Client: The target is a DapH/DapD/GlmU-related protein from Actinomycetes, possibly a single domain of it: MTGCFINFDAVFLDPAPITLGNHVQIGPRCQLLTPLHPMEDHEARKAGVESAGPITIGNNVWLGGGVIVCPNVTIGDNVVIGAGSVVTRDIPSHTFAAGYPARVKREI

The starting design is an 86-residue minibinder: MEVRQIFSAEDLDIIEFTMKDGTKEYLIQVRSKDEKKYNKLVKKIEKLKEKIGEENLTLRVGRAGDWYEASFIVPGKYLDEALKIV

Modelled complex:
Amino acid sequence: MTGCFINFDAVFLDPAPITLGNHVQIGPRCQLLTPLHPMEDHEARKAGVESAGPITIGNNVWLGGGVIVCPNVTIGDNVVIGAGSVVTRDIPSHTFAAGYPARVKREI
Amino acid sequence: MEVRQIFSAEDLDIIEFTMKDGTKEYLIQVRSKDEKKYNKLVKKIEKLKEKIGEENLTLRVGRAGDWYEASFIVPGKYLDEALKIV
């Protein structure tokens, strides 16, 4: 793995693919979660129906400790995600994002 | 590269990386609250590194609270040998 570092207690739930670029730094207790369960179809959820959405992380990305990445999220290149953030939507390249849910705070 | 968590427990985590050409590397994260057990493990990892070549095993050690931590990366062809020592 080229230039990547993954700290302890990371979780990768991968019924759909999780793809990392080069030089990705993953802080402790980060969770990359691809499973999905039906939100509005109560009978399907009760019956155990599930699906999954992939996660893609680009090059030169730093996920601060405790970051959670949701299904169907693409994080671009040259991105920093602040510790403890929950990333529910795509994050464009060359940005710093943070929060619950994570929002772009500025370009970098 | 694709990333899969192929084993996860409180004191042992194994993460598989599949490169674009299909080759695999493994990150093995191990820790203990027992310093003597940890020291023996680190010595075994260092002996494996000598056996397979320094370029084939990257070892990082540290502490977090009461945990003594070690993580190392090996190419897939050395996975079975690595698993015998953890």

Where do they meet?

Consultant: All structures and outcomes here are computed predictions, not experimental measurements. The binder's first strand pairs with the backbone of target Ile18 and Leu20. Its sheet covers a hydrophobic patch including target Met1, Phe5, Ile6, Phe8 and Phe12, while binder arginines form salt bridges with target Asp9 and Asp14.

Client: What do the binder mutations Arg4Asp, Phe17Leu and Glu25Tyr do?

Consultant: Predicted binding is sharply reduced. Originally, Arg4 pairs with target Asp14, Phe17 covers target Met1 and Ile6, and Glu25 hydrogen-bonds to that methionine's backbone. This candidate cannot be placed reliably on the target, so repulsion between the two aspartates is only a plausible contributor.

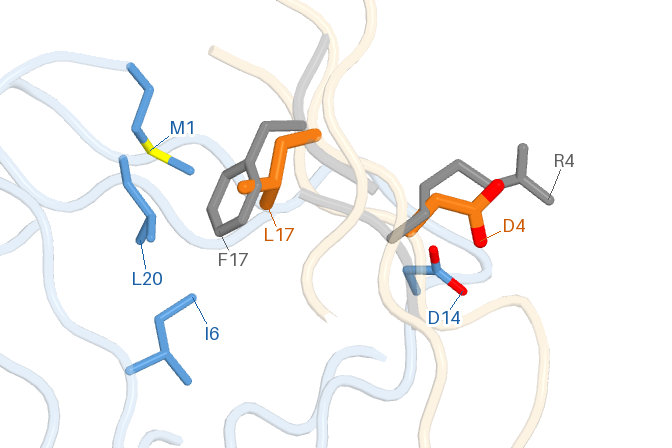
Phe17Leu and Arg4Asp, with old side chains gray, new ones orange, and target Met1, Ile6, Asp14 and Leu20 blue. Dashes in these pictures mark polar contacts in a single prediction; the text follows the consensus of the predictions, so the two can differ.

Client: And Phe17Leu with Arg60Asn?

Consultant: That comes out far behind the start in the prediction, again with an uncertain binding position. Arg60, on strand 4, originally lies against target Phe5. Both mutations shrink side chains that cover hydrophobic target surface, so either could be responsible.

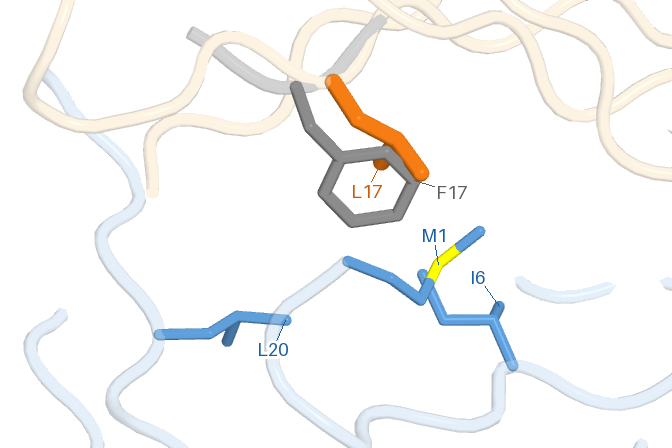
Phe17Leu beside target Met1, Ile6 and Leu20.

Client: What about Leu27Gln and Ile73Val?

Consultant: The modelled interaction gets stronger, making this the best design so far. On strand 3, Leu27 only grazes target Ile6, whereas glutamine rests against it and hydrogen-bonds to its backbone. Val73, on strand 5, keeps the contact with target Met1. The new hydrogen bond is the likelier explanation, though neither mutation appears alone. Both carry forward.

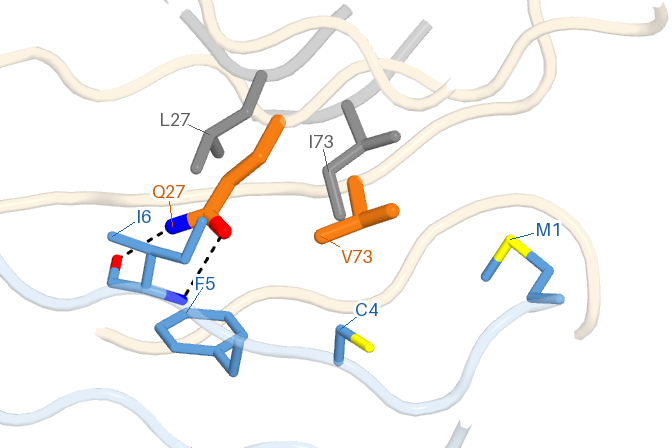
Leu27Gln and Ile73Val with target Met1, Cys4, Phe5 and Ile6.

Client: How do Met19Phe and Arg60Gln fare on that design?

Consultant: They reduce predicted binding greatly. Phe19, on strand 2, touches target Thr2 as methionine does, but binder Glu25 loses contacts there. Gln60 still meets target Phe5, yet lacks arginine's hydrogen bond to target Gln25, perhaps because it is shorter.

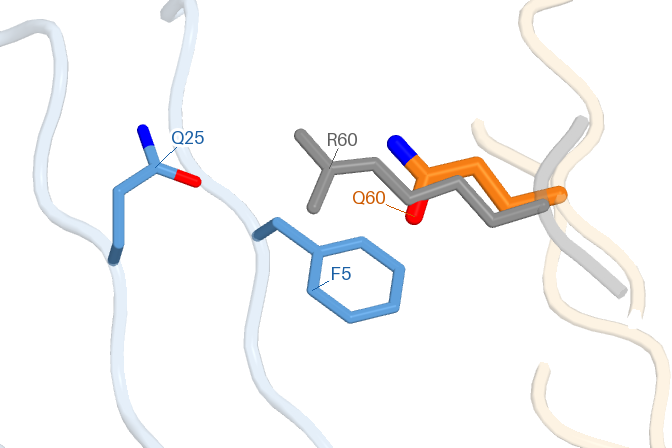
Arg60Gln near target Phe5 and Gln25.

Client: What happens with Glu2Arg and Ser8Lys?

Consultant: Predicted binding is improved, and both first-strand mutations join the best design so far. Glu2 hardly engages the target, while arginine forms a salt bridge with target Asp14 and leans on Pro17. Ser8 has no lasting contact, but lysine reaches the backbone of target Ala10 with a hydrogen bond. Long, positive side chains plausibly suit this acidic stretch.

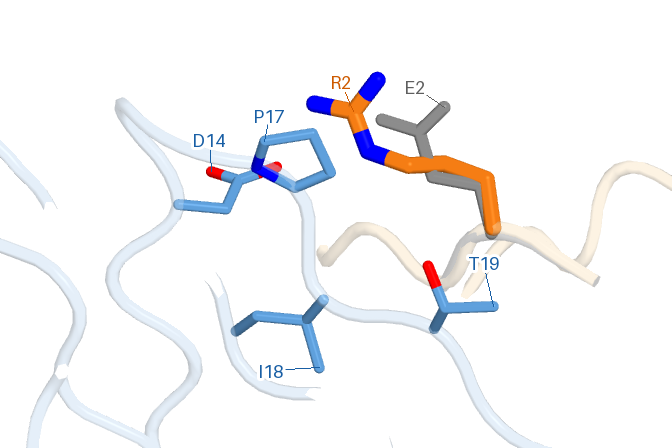
Glu2Arg with target Asp14, Pro17, Ile18 and Thr19.

Client: And Asp13Asn plus Glu25Lys?

Consultant: The modelled interaction gets weaker. On strand 3, Lys25 stays against target Met1 but gives up glutamate's hydrogen bonds to target Thr2. Asn13 loses only a faint contact with target Ala10. The charge reversal may matter, although the binder's first strand also loses some packing.

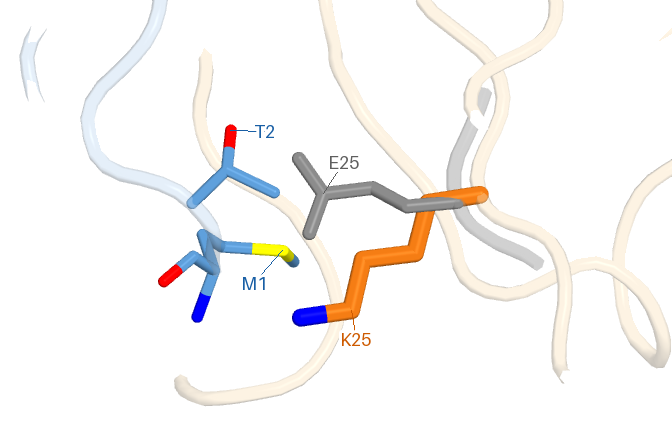
Glu25Lys beside target Met1 and Thr2.

Client: What about Lys8Met, Phe17Tyr and Arg60Gln together?

Consultant: This candidate falls behind in the prediction. Methionine cannot supply lysine's hydrogen bond to target Ala10, which may explain part of that. Tyr17 still covers target Cys4 and Ile6, and Gln60 still meets target Phe5, so their contacts reveal no obvious penalty.

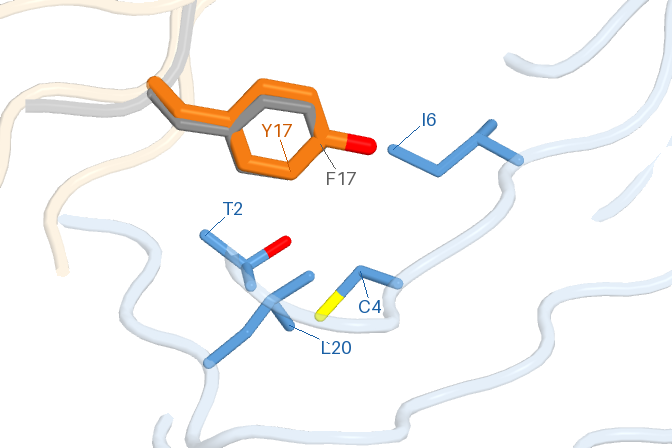
Phe17Tyr among target Thr2, Cys4, Ile6 and Leu20.

Client: How do Arg31Ala and Arg60Lys compare?

Consultant: Predicted binding drops steeply. Arg31, on strand 3, lies against target Phe8 and pairs with target Asp9. Alanine has no charge and scarcely reaches the ring. Lys60 retains its contact with target Phe5, which points toward position 31 without clearing the lysine.

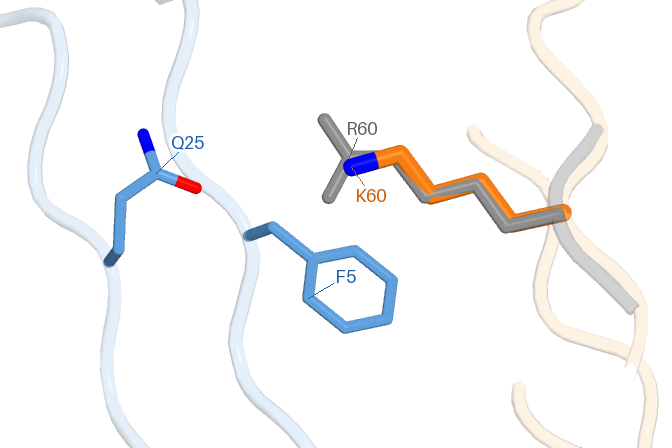
Arg60Lys near target Phe5 and Gln25.

Client: What do Val3Leu and Leu57Gly do?

Consultant: They weaken the modelled interaction. Val3 fits among target Phe12, Ile18 and Leu20. Leucine keeps the strand pairing but trades packing against target Ile18 for Ile6, suggesting a different fit for the larger side chain. Position 57 is peripheral either way, though glycine could loosen its binder loop.

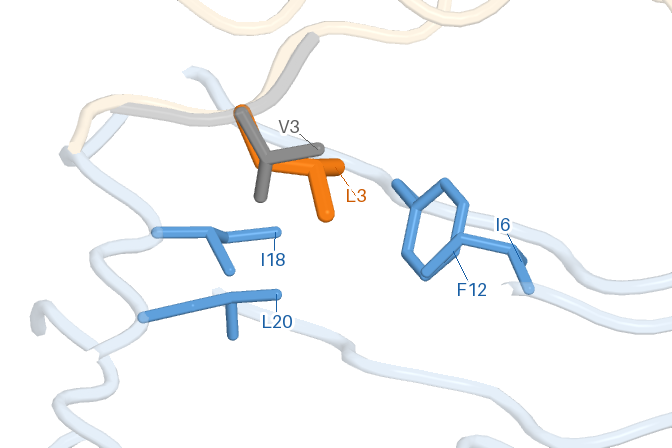
Val3Leu among target Ile6, Phe12, Ile18 and Leu20.

Client: And Glu25Ile with Ala70Gln?

Consultant: Predicted binding is essentially unchanged, and neither mutation is kept. Ile25 loses the hydrogen bonds to target Thr2 but stays against target Met1, which binder Pro75 now touches too. Position 70 only brushes target Phe8, before and after. Those hydrogen bonds therefore seem dispensable, at least when hydrophobic packing can compensate.

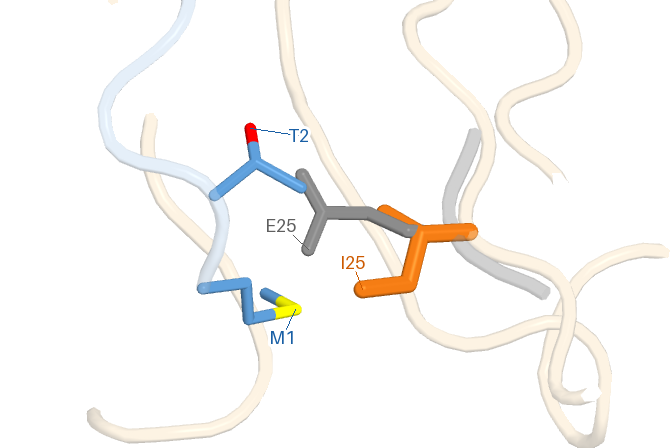
Glu25Ile beside target Met1 and Thr2.

Client: What follows from Gln29Tyr and Arg60His?

Consultant: The modelled interaction gets much weaker. Gln29, on strand 3, hydrogen-bonds to the backbone of target Ile6 and Asn7. Tyrosine contacts target Phe5 and Phe8 and bonds to Asn7, but loses those backbone bonds. Meanwhile, His60 lets go of target Phe5. The added ring apparently cannot offset these losses.

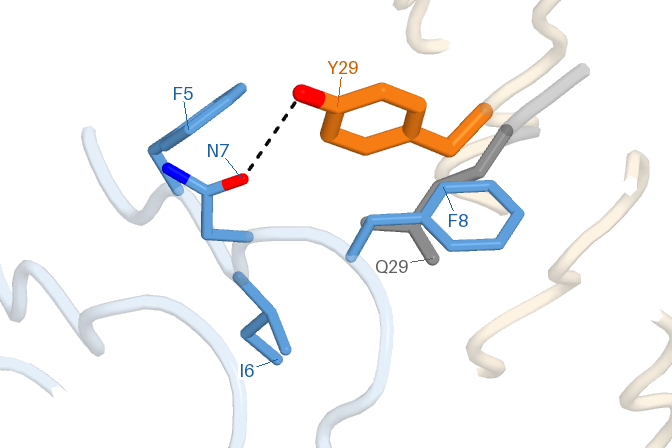
Gln29Tyr with target Phe5, Ile6, Asn7 and Phe8.

Client: How about Met1Tyr, Arg31Tyr and Glu69Lys?

Consultant: The prediction puts this candidate far behind. Binder Tyr1 keeps the backbone pairing and bonds to target Asn22, but loses methionine's packing against target Cys4 and Leu20. Tyr31 bonds to the backbone of target Asp9, whose salt bridge passes to binder Lys69. Relocating that charge pair seems insufficient, and flexible methionine may fit better than a rigid ring.

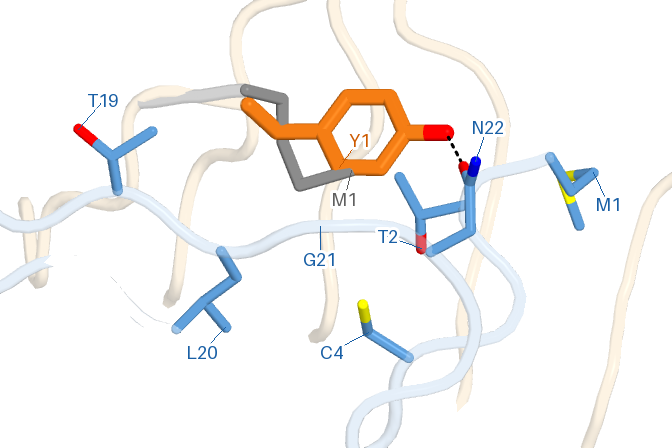
Met1Tyr with target residues including Cys4, Leu20 and Asn22.

Client: And Asp13Gln with Arg31Thr?

Consultant: Predicted binding is greatly reduced. Gln13, on strand 2, gains hydrogen bonds to the backbone of target Asn7 and Ala10. However, the short, neutral Thr31 loses the salt bridge to target Asp9 and most contact with Phe8, which probably outweighs the gain.

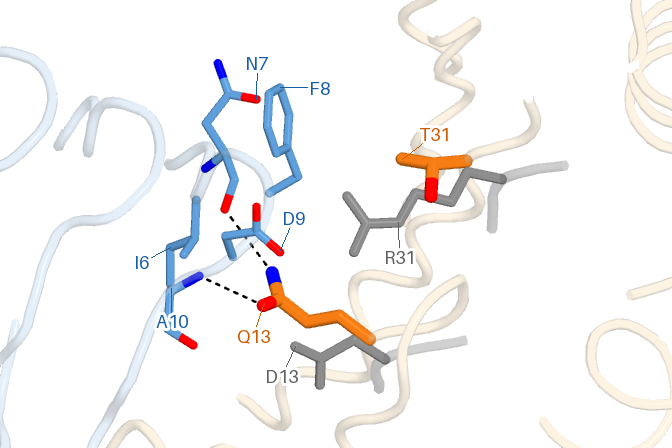
Asp13Gln and Arg31Thr along target Ile6 through Ala10.

Client: What happens with Val3Leu, Glu25Leu and Arg60Leu?

Consultant: The result is a far weaker modelled interaction. Leu3 again shifts its packing from target Ile18 to Ile6, Leu25 cannot hydrogen-bond to target Thr2, and Leu60 remains against target Phe5. Binder Arg4 also loses its salt bridge to target Asp14. Several disturbances may add up here.

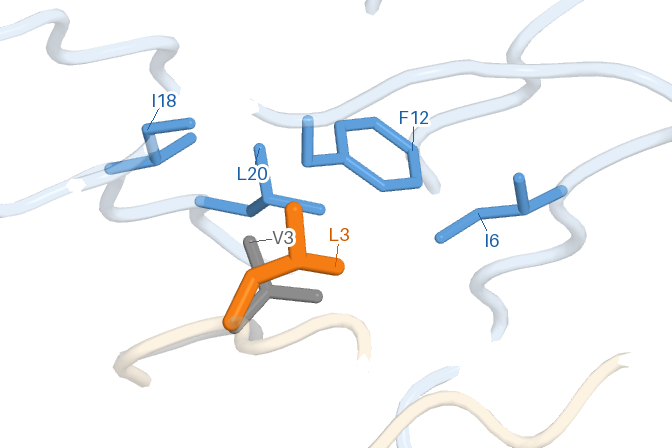
Val3Leu with target Ile6, Phe12, Ile18 and Leu20.

Client: What about Ile15Ala, Arg31Leu and Ala70Arg?

Consultant: These come out far behind in the prediction. Ala15, on strand 2, loses most of isoleucine's contact with target Ile6. Leu31 still covers target Phe8 but cannot pair with Asp9, and Arg70 finds no steady partner. This suggests that hydrophobic contact alone is not enough at position 31, although the smaller Ala15 may share the blame.

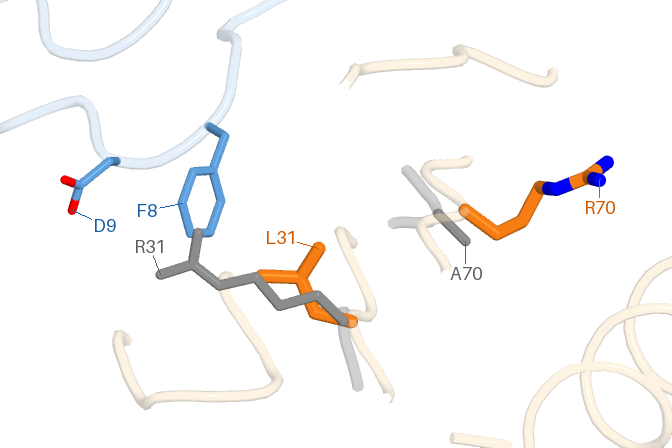
Arg31Leu and Ala70Arg with target Phe8 and Asp9.

Client: And Arg2Lys plus Ile15Thr?

Consultant: Predicted binding is reduced. Lysine keeps the positive charge, yet loses arginine's salt bridge to target Asp14 and its contact with Pro17. The smaller, more polar Thr15 hardly reaches target Ile6. Lost reach at either position could account for the decline.

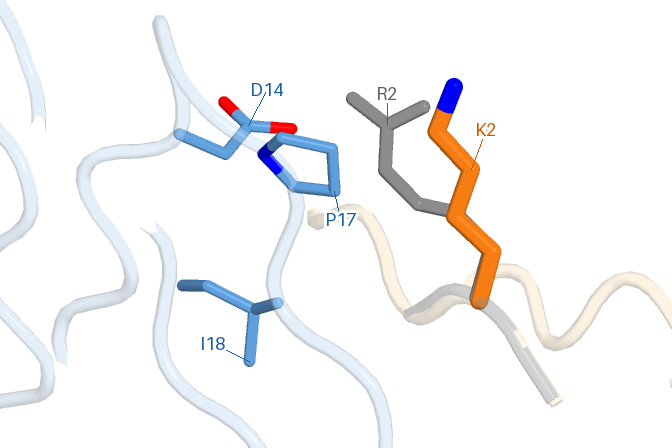
Arg2Lys near target Asp14, Pro17 and Ile18.

Client: How do Gln5Ile, Asp13Ala and Glu35Lys fare?

Consultant: They come out ahead in the prediction, and all are kept. On strand 1, Gln5 hydrogen-bonds to the backbone of target Ala10 and Phe12, whereas isoleucine makes nonpolar contact with both. Binder Pro75 also gains contact with target Met1. Neither Ala13 nor the helix residue Lys35 steadily touches the target, but removing negative charge might help near an acidic site. Packing and charge effects cannot be separated here.

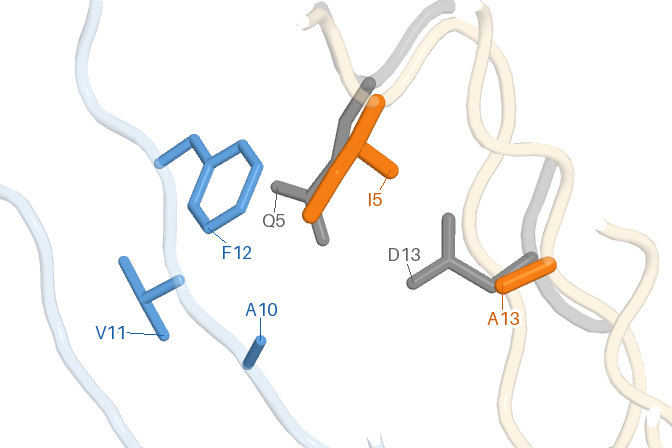
Gln5Ile and Asp13Ala with target Ala10, Val11 and Phe12.

Client: Which design is best overall?

Consultant: That candidate, whose predicted binding is greatly improved over the start, with a confidently modelled interface. It carries Glu2Arg, Gln5Ile, Ser8Lys, Asp13Ala, Leu27Gln, Glu35Lys and Ile73Val: MRVRIIFKAEDLAIIEFTMKDGTKEYQIQVRSKDKKKYNKLVKKIEKLKEKIGEENLTLRVGRAGDWYEASFVVPGKYLDEALKIV

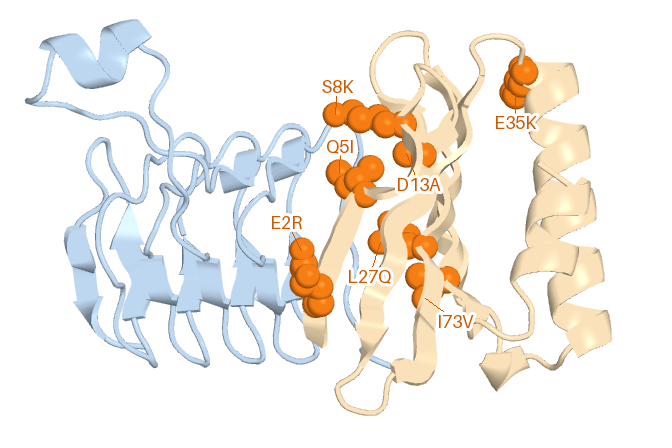
The final complex, with the target pale blue, the binder pale orange and side chains that differ from the start as orange spheres.

Client: So what does this target want from a binder?

Consultant: The predictions favor an edge strand paired with target Ile18 and Leu20, carrying well-fitted hydrophobic side chains: binder Met1, Val3 and Ile5. Beside it, binder Ile15 and Phe17 cover target Ile6. The target's loop backbone takes hydrogen bonds from binder Gln27, Gln29 and Lys8.

They also favor arginine at binder position 31, against target Phe8 and Asp9, and at 60, against target Phe5 and Gln25. Every candidate replacing either falls behind, though always with other mutations present. Binder Arg2 and Arg4 suit the region around target Asp14, with Arg4 holding the salt bridge in the final design.

The predictions argue against shrinking binder positions 15 and 17, enlarging 1, 3 or 29, or placing an acid opposite target Asp14. Binder position 25 appears to accept glutamate or isoleucine. Because the mutations come in groups, each of these preferences remains an inference.